# Designing a minibinder against Mobilization protein

A tryptophan on the last helix of Mobilization protein is the landmark of this site, its broad indole ring meeting side chains from two helices of an 83-residue minibinder.

Target sequence: MKKKKNTNKEVNEENEKKVTRRTLRLEARVTEQEYTQAAELAKTCGLSMSDYVRRTALGQHPRQRLSEREVEALCCLTDARGDLIRIAAAVKSIQADKRAMYFSDTRFVEQWMRAATQLINRWSQIENYLTE

Starting binder: SEEVREEIEEKLEEIEKQKEELRKEPGKLAEEALKFLDWLEEEVEGLKTSKLSDRSIFIIVAGAGLIIEFVALVIPFIKFANN

Predicted complex (target, then binder):
């Protein structure tokens, strides 16, 4: 079999490691606009240009990766949801009693203010993680 | 984007609705809840001019939704306490 070969290296058809090593290139000419767009897409996926081009050429659809800061923000959001669930359970327990003590109880106002402060702090953490 | 703008406006409308309910209520708890919503409204409004990515804005808006839900849990107690 006679194939056009890259002369810069010996292509060994019997090399059983071709699955784990990349020895060949894919190339295409692109416009400046196409290059810029591909570079932006690769960046949002956390991939090098060559990795992005290879994956898309093979029919893959790389997902936008979450930045480290976005992961931290999502963790804070999950923690905030957990806090809200606990607060909601406590509030519903009080509501089941339906006692007038809710409106006159300074402890309830203070508990609400502490819970609100917790949510404000977690919101601020989310914003800090997402603002660069 | 248009989706981000719509989500921001939706949350702002929810906040204003809660503020209208709370404005009818006397008492310290309603006053503090209104201050809390005023703060949240300013934060969400600021997203309109943010240079953050759409995904980052959606995450922040999800946080705003949780805060709105928290206030929604408190409003019935404020009304009960005042009636």
């Amino acid at each position: 079999m006679k194939k056009k070969k890259n002369t810069n290296k010996e292509v060994n058809e019997e090399n059983e490691k071709k699955v784990t090593r990349r020895t060949l290139r894919l190339e295409a000419r692109v416009t400046e606009q196409e290059y810029t767009q591909a570079a932006e897409l690769a960046k949002t996926c956390g991939l090098s240009m060559s990795d992005y081009v290879r994956r898309t050429a093979l029919g893959q659809h790389p997902r936008q990766r979450l930045s480290e800061r976005e992961v931290e923000a999502l963790c804070c959001l999950t923690d905030a949801r957990g806090d809200l669930i606990r607060i909601a359970a406590a509030v519903k327990s009080i509501q089941a009693d339906k006692r007038a003590m809710y409106f006159s109880d300074t402890r309830f106002v203070e508990q609400w203010m502490r819970a609100a402060t917790q949510l404000i702090n977690r919101w601020s953490q989310i914003e800090n993680y997402l603002t660069e | 984007s248009e989706e981000v703008r719509e989500e921001i406006e939706e949350k702002l409308e929810e906040i204003e609705k809660q503020k209208e309910e709370l404005r009818k209520e006397p008492g310290k708890l309603a006053e503090e809840a209104l201050k809390f919503l005023d703060w949240l409204e300013e934060e969400v409004e600021g997203l309109k001019t943010s240079k953050l990515s759409d995904r980052s804005i959606f995450i922040i808006v999800a946080g705003a939704g949780l805060i709105i839900e928290f206030v929604a849990l408190v409003i019935p107690f404020i009304k009960f306490a005042n009636n």

That residue is target Trp123, and binder helices 2 and 3 also cover target Trp112 and the largely nonpolar surface around it. All structures and binding effects here are computed estimates that have not been tested experimentally. Mutations are always in the binder, and each candidate is built from and compared with the parent, the best design so far.

## 1. p.Glu32Phe + p.Leu66Glu

As a result of these mutations, predicted affinity is lost. In the parent, binder Glu32 rests against target Met113, and binder Leu66 against target Leu77, Ala80 and Arg81. The candidate has no reliable pose. Putting a charge where leucine was packed may be costly, but either mutation could be responsible.

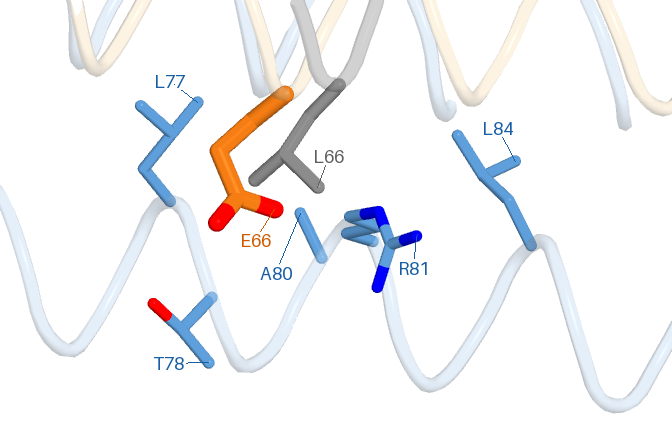
Binder p.Leu66Glu, old side chain gray and new orange, with target Leu77, Ala80, Arg81 and Leu84 in blue. Throughout, dashed lines are the polar contacts of just the one model drawn; the text goes by what most predictions agree on, which may be fewer bonds.

## 2. p.Ala33Asn + p.Arg55His

Basically, this pair pushes predicted binding upward, and both mutations carry forward. Binder Asn33 touches target Trp112, as alanine did. Binder His55 gives up arginine's salt bridge to target Glu70 and lies against target Gln64, hydrogen bonding to it. Binder Ser56 and Ile59 now engage that glutamate, which may compensate.

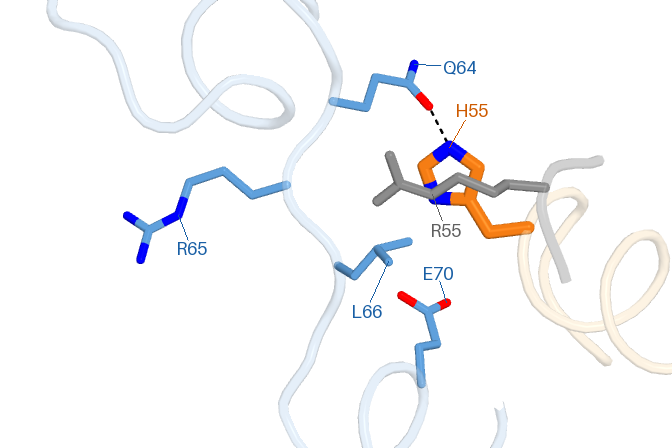
Binder p.Arg55His beside target Gln64, Arg65, Leu66 and Glu70.

## 3. p.Phe36Tyr + p.Leu73Val

Modeling places this candidate below the parent. Binder Phe36 was contacting target Ala116 and Ile120, and binder Leu73 target Ala88; the new contacts are uncertain. Tyrosine's hydroxyl may suit the nonpolar patch poorly, or the shorter valine may not reach its partner.

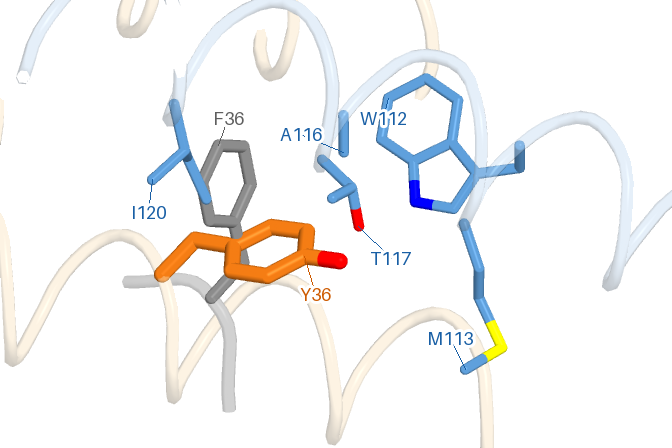
Binder p.Phe36Tyr near target Trp112, Met113, Ala116 and Ile120.

## 4. p.His55Leu + p.Phe70Trp

What this pair does to predicted binding is weaken it. No dependable pose emerges, but leucine cannot reproduce histidine's side-chain hydrogen bonding near target Gln64. Binder Phe70 occupies a pocket of target Leu84, Ile87, Trp112, Ala115, Ala116 and Leu119, where tryptophan may fit less comfortably.

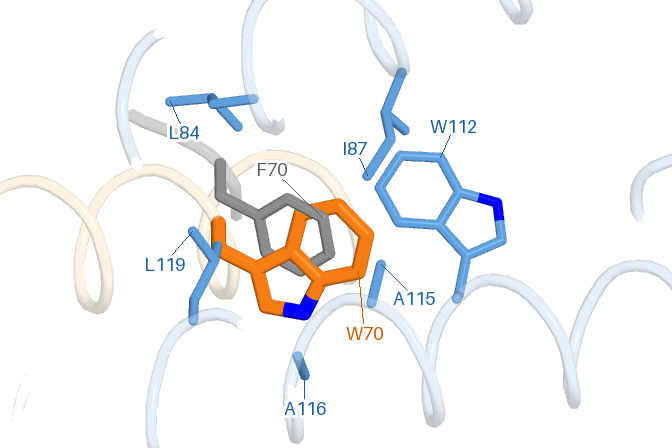
Binder p.Phe70Trp among target Leu84, Ile87, Trp112 and Leu119.

## 5. p.Leu29Met + p.Ile60Arg

Honestly, this mutant looks like a large step backward in the predictions. Binder Leu29 was lying against target Phe108, Val109 and Trp112, and binder Ile60 against target Trp123 and Leu130. The candidate cannot be placed reliably. Methionine is a mild substitution, so arginine's charge between hydrophobic side chains is the likelier problem.

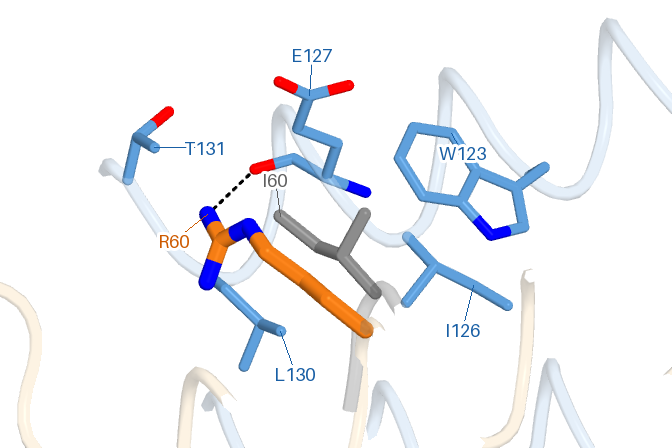
Binder p.Ile60Arg with target Trp123, Ile126, Glu127 and Leu130.

## 6. p.Ile59Tyr + p.Ala81Val

As a result of this pair, much predicted affinity is lost. Binder Ile59 was nestled against target Glu70, Ala73, Leu74 and Leu130, while binder Ala81 only grazed target Arg99 and Phe103. Tyrosine may be too long or polar for the more enclosed position, though there is no trustworthy pose to check.

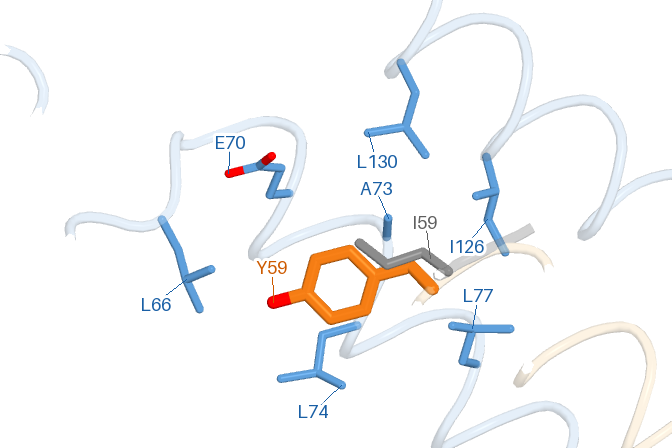
Binder p.Ile59Tyr near target Glu70, Ala73, Leu74 and Leu130.

## 7. p.Glu43Lys + p.Ile60Leu

Basically, these mutations push predicted binding sharply upward, making this the new parent. Binder Glu43 sat near the like charge of target Glu127; lysine forms a salt bridge there and still touches target Trp123. Binder Leu60 keeps target Trp123 and Leu130 and adds Ile126 and Glu127. Charge matching and broader packing probably both help, although their shares cannot be separated.

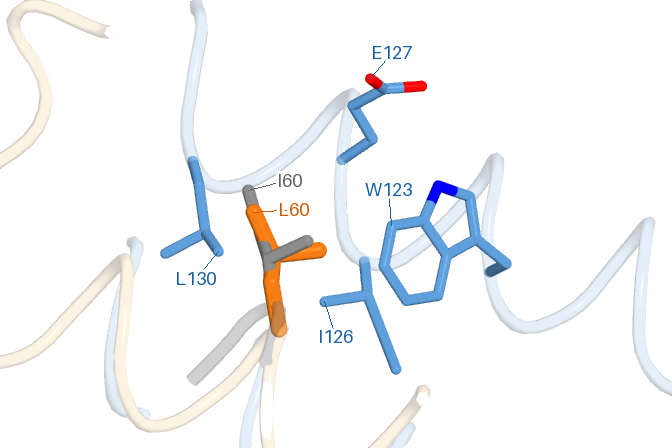
Binder p.Ile60Leu with target Trp123, Ile126, Glu127 and Leu130.

## 8. p.Phe77Ile + p.Ala81Gln

Modeling puts this candidate level with the parent, which is kept. Binder Phe77 was touching target Val91 and Gln95, whereas isoleucine just brushes the valine. Binder position 81 trades target Phe103 for a glancing contact with Met101. This end of helix 3 seems tolerant of looser packing.

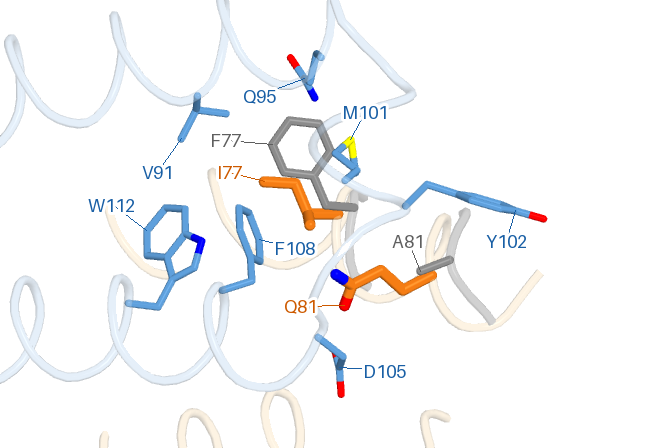
Binder p.Phe77Ile + p.Ala81Gln near target Val91, Gln95 and Met101.

## 9. p.Phe36Ile + p.His55Arg

What this pair does to predicted binding is strengthen it, and both mutations join the parent. Binder Ile36 keeps target Ile120 and exchanges Ala116 for Met113. The returning binder Arg55 restores its salt bridge to target Glu70, and binder Ile67 regains target Trp123. The bridge plausibly helps, but candidate 2 improved while losing it, so arginine cannot take sole credit.

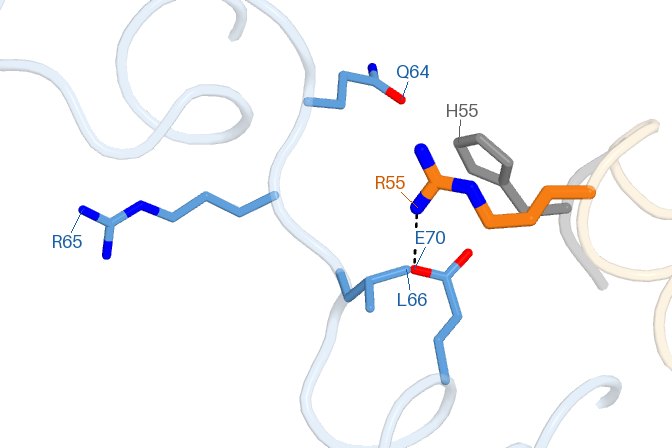
Binder p.His55Arg beside target Gln64, Arg65, Leu66 and Glu70.

## 10. p.Lys28Gly + p.Phe70Glu

Honestly, this mutant looks like a predicted step backward. Binder Lys28 only skimmed target Val109, and glycine makes no lasting contact. Glutamate at binder position 70 stays in the pocket but loses target Ile87 and Ala115. Burying its charge is the probable cost, though glycine may also loosen helix 2.

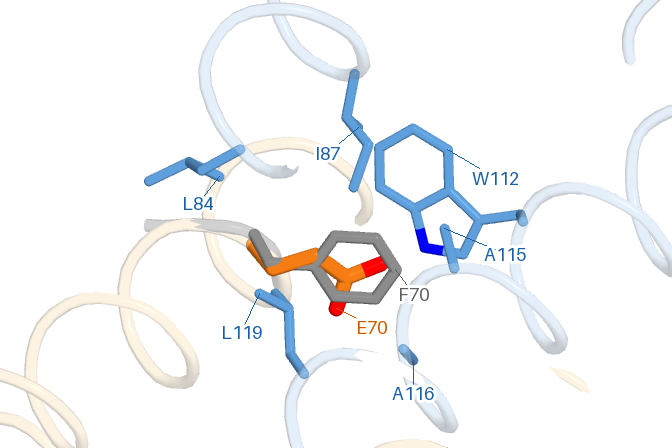
Binder p.Phe70Glu among target Leu84, Ile87, Trp112 and Leu119.

## 11. p.Ile59Phe + p.Ala81Asn

With these mutations, predicted affinity is neither gained nor lost, and the parent stays. Binder Phe59 keeps target Leu130 while swapping Leu74 for Glu70. Binder Asn81 reaches target Ala100 and Phe103, where alanine had no steady partner. Since a ring seems acceptable at binder position 59, bulk alone is unlikely to explain candidate 6.

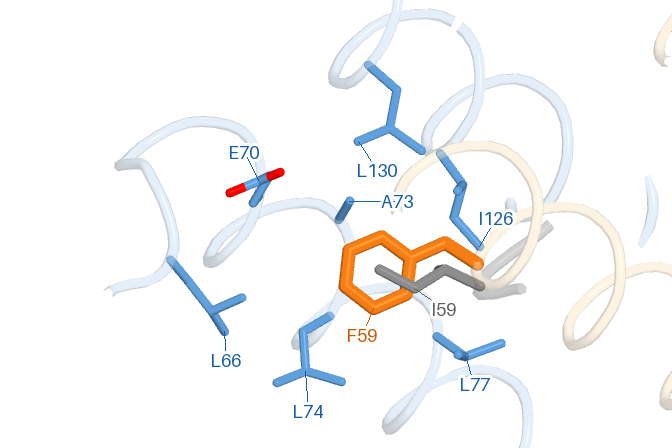
Binder p.Ile59Phe near target Glu70, Leu74 and Leu130.

## 12. p.Ile36Tyr + p.Leu66Gln

Basically, this pair pushes predicted binding steeply downward. Binder Tyr36 trades target Met113 for Ala116. Binder Gln66 loses leucine's contact with target Leu84 and hydrogen bonds to the backbone of target Leu77, while binder Glu69 gains a salt bridge to target Arg81. These bonds apparently do not repay the cost of moving polar groups from water onto nonpolar surface.

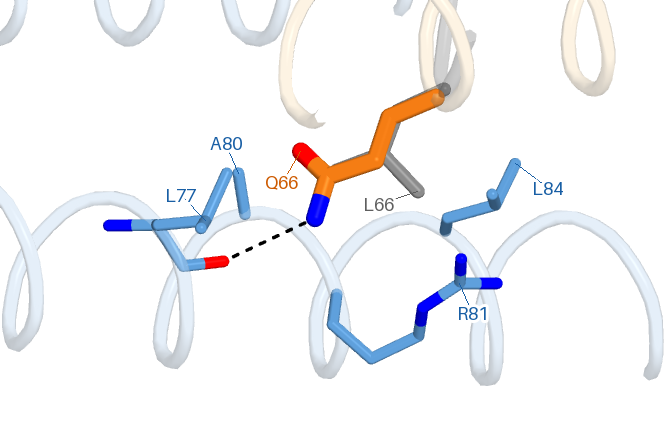
Binder p.Leu66Gln with target Leu77, Ala80, Arg81 and Leu84.

## 13. p.Leu29Ser + p.Ile36Val

Modeling ranks this candidate alongside the parent, so neither mutation is kept. Binder Ser29 holds target Trp112 but loses Val109, and binder Val36 holds target Ile120 but loses Met113. New packing by binder Ile67 and Leu73 may offset the smaller side chains.

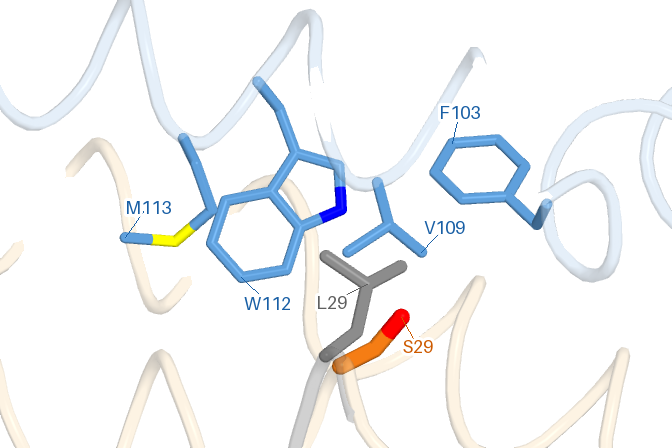
Binder p.Leu29Ser near target Val109, Trp112 and Met113.

## 14. p.Glu32Arg + p.Val74Ile

What this pair does to predicted binding is leave it about as is, and the parent stands. Binder position 32 touches target Met113 with either charge. Binder Ile74 adds target Phe103 and Phe108 to valine's contact with Trp112. The contacts do not explain why this extra packing brings no gain.

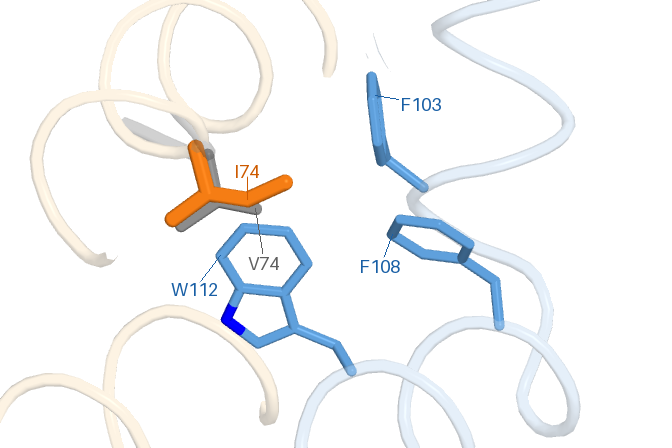
Binder p.Val74Ile beside target Phe103, Phe108 and Trp112.

## 15. p.Leu60Met + p.Phe70Ile

Honestly, this mutant looks like a setback in the model. Binder Met60 keeps all of leucine's partners, while binder Ile70 loses target Ile87. Isoleucine may fill the pocket less well than a flat phenyl ring, though methionine could carry its own cost.

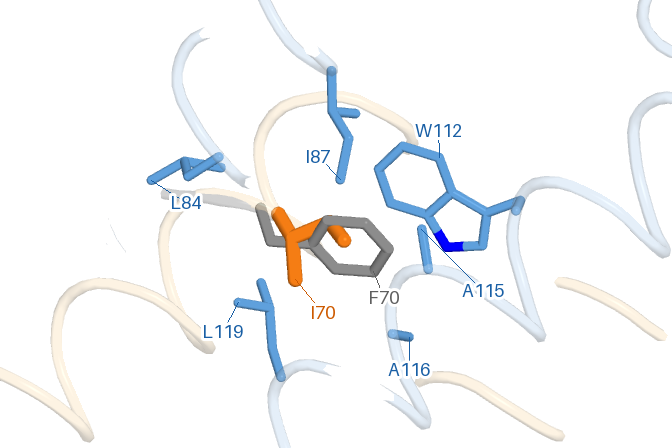
Binder p.Phe70Ile among target Leu84, Ile87, Trp112 and Leu119.

## 16. p.Ala62Gly + p.Phe70Trp

As a result of these mutations, predicted affinity falls a long way. Binder Gly62 retains little of alanine's contact with target Leu77. Binder Trp70 touches the same residues as phenylalanine, so contacts alone hardly explain the drop. A strained pocket, or glycine destabilizing helix 3, could contribute.

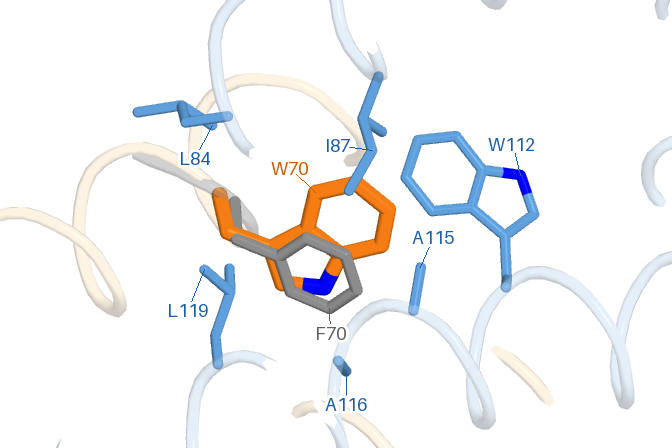
Binder p.Phe70Trp with target Leu84, Trp112, Ala115 and Ala116.

## 17. p.Ile59Met + p.Ala64Val

Basically, this pair moves predicted binding nowhere, and the parent remains. Binder Met59 keeps target Leu74 and Leu130 and adds Glu70. Binder Val64 settles against target Trp123, which alanine scarcely reached. Both positions seem to accept these nonpolar replacements without rewarding them.

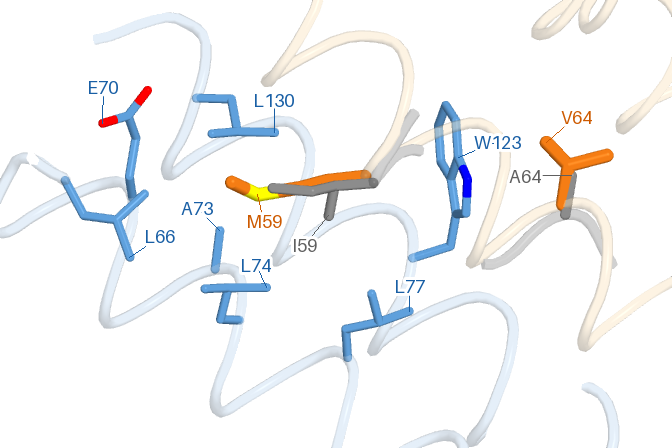
Binder p.Ile59Met + p.Ala64Val near target Glu70, Leu74, Trp123 and Leu130.

## 18. p.Leu60Met + p.Phe70Glu

Modeling places this candidate far below the parent. Binder Met60 again preserves leucine's contacts. Binder Glu70 hydrogen bonds to target Trp112 but loses Ile87, Ala115 and Ala116, probably a poor return for burying a charge. The drop exceeds that of candidate 10, hinting that the flexible methionine also costs something.

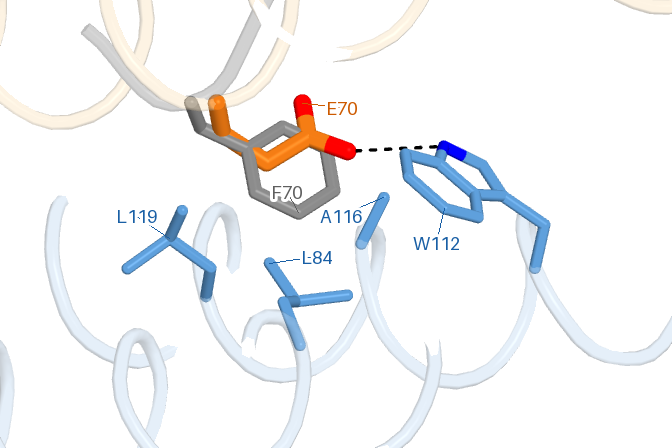
Binder p.Phe70Glu, with the old binder overlaid on the new pose, near target Leu84, Trp112, Ala116 and Leu119.

## What this target wants from a binder

The overall best is candidate 9: SEEVREEIEEKLEEIEKQKEELRKEPGKLAEENLKILDWLEEKVEGLKTSKLSDRSIFILVAGAGLIIEFVALVIPFIKFANN

It carries p.Ala33Asn + p.Phe36Ile + p.Glu43Lys + p.Ile60Leu, with binder position 55 back at its original arginine. It is predicted to bind far better than the start, through a confidently modeled interface.

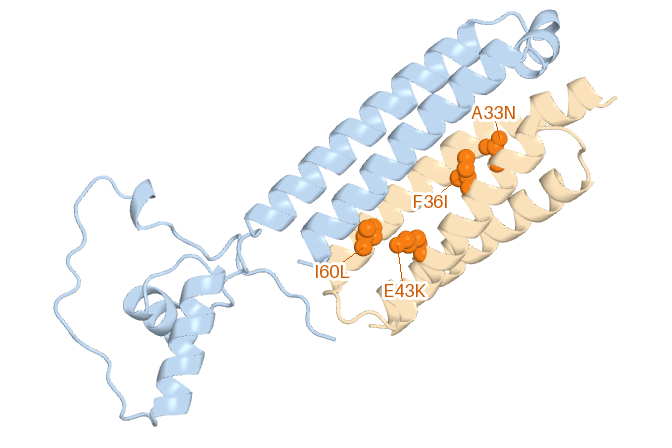
The final complex, target pale blue and binder pale orange, with side chains that differ from the start as orange spheres.

Because the mutations come in pairs, preferences at single positions are inferences. The predictions favor a hydrophobic face on binder helix 3, with Phe70 in the pocket beside target Trp112, binder Leu66 against target Ala80, Arg81 and Leu84, and binder Leu60 between target Trp123 and Leu130. Every candidate that replaces binder Phe70 or Leu66 ranks lower. On helix 2, they favor a branched nonpolar residue at binder position 36, facing target Ile120.

Around that core, the predictions favor positive charges opposite the target's glutamates: binder Lys43 for target Glu127 and binder Arg55 for target Glu70. Binder positions 29, 32, 59, 64, 74, 77 and 81 accept some substitutions without net benefit.

They disfavor charged or polar side chains at binder positions 60, 66 and 70, even when new hydrogen bonds form, and swapping binder Phe70 for tryptophan or isoleucine. Less certainly, they also argue against tyrosine at binder positions 36 and 59 and glycine within the binding helices.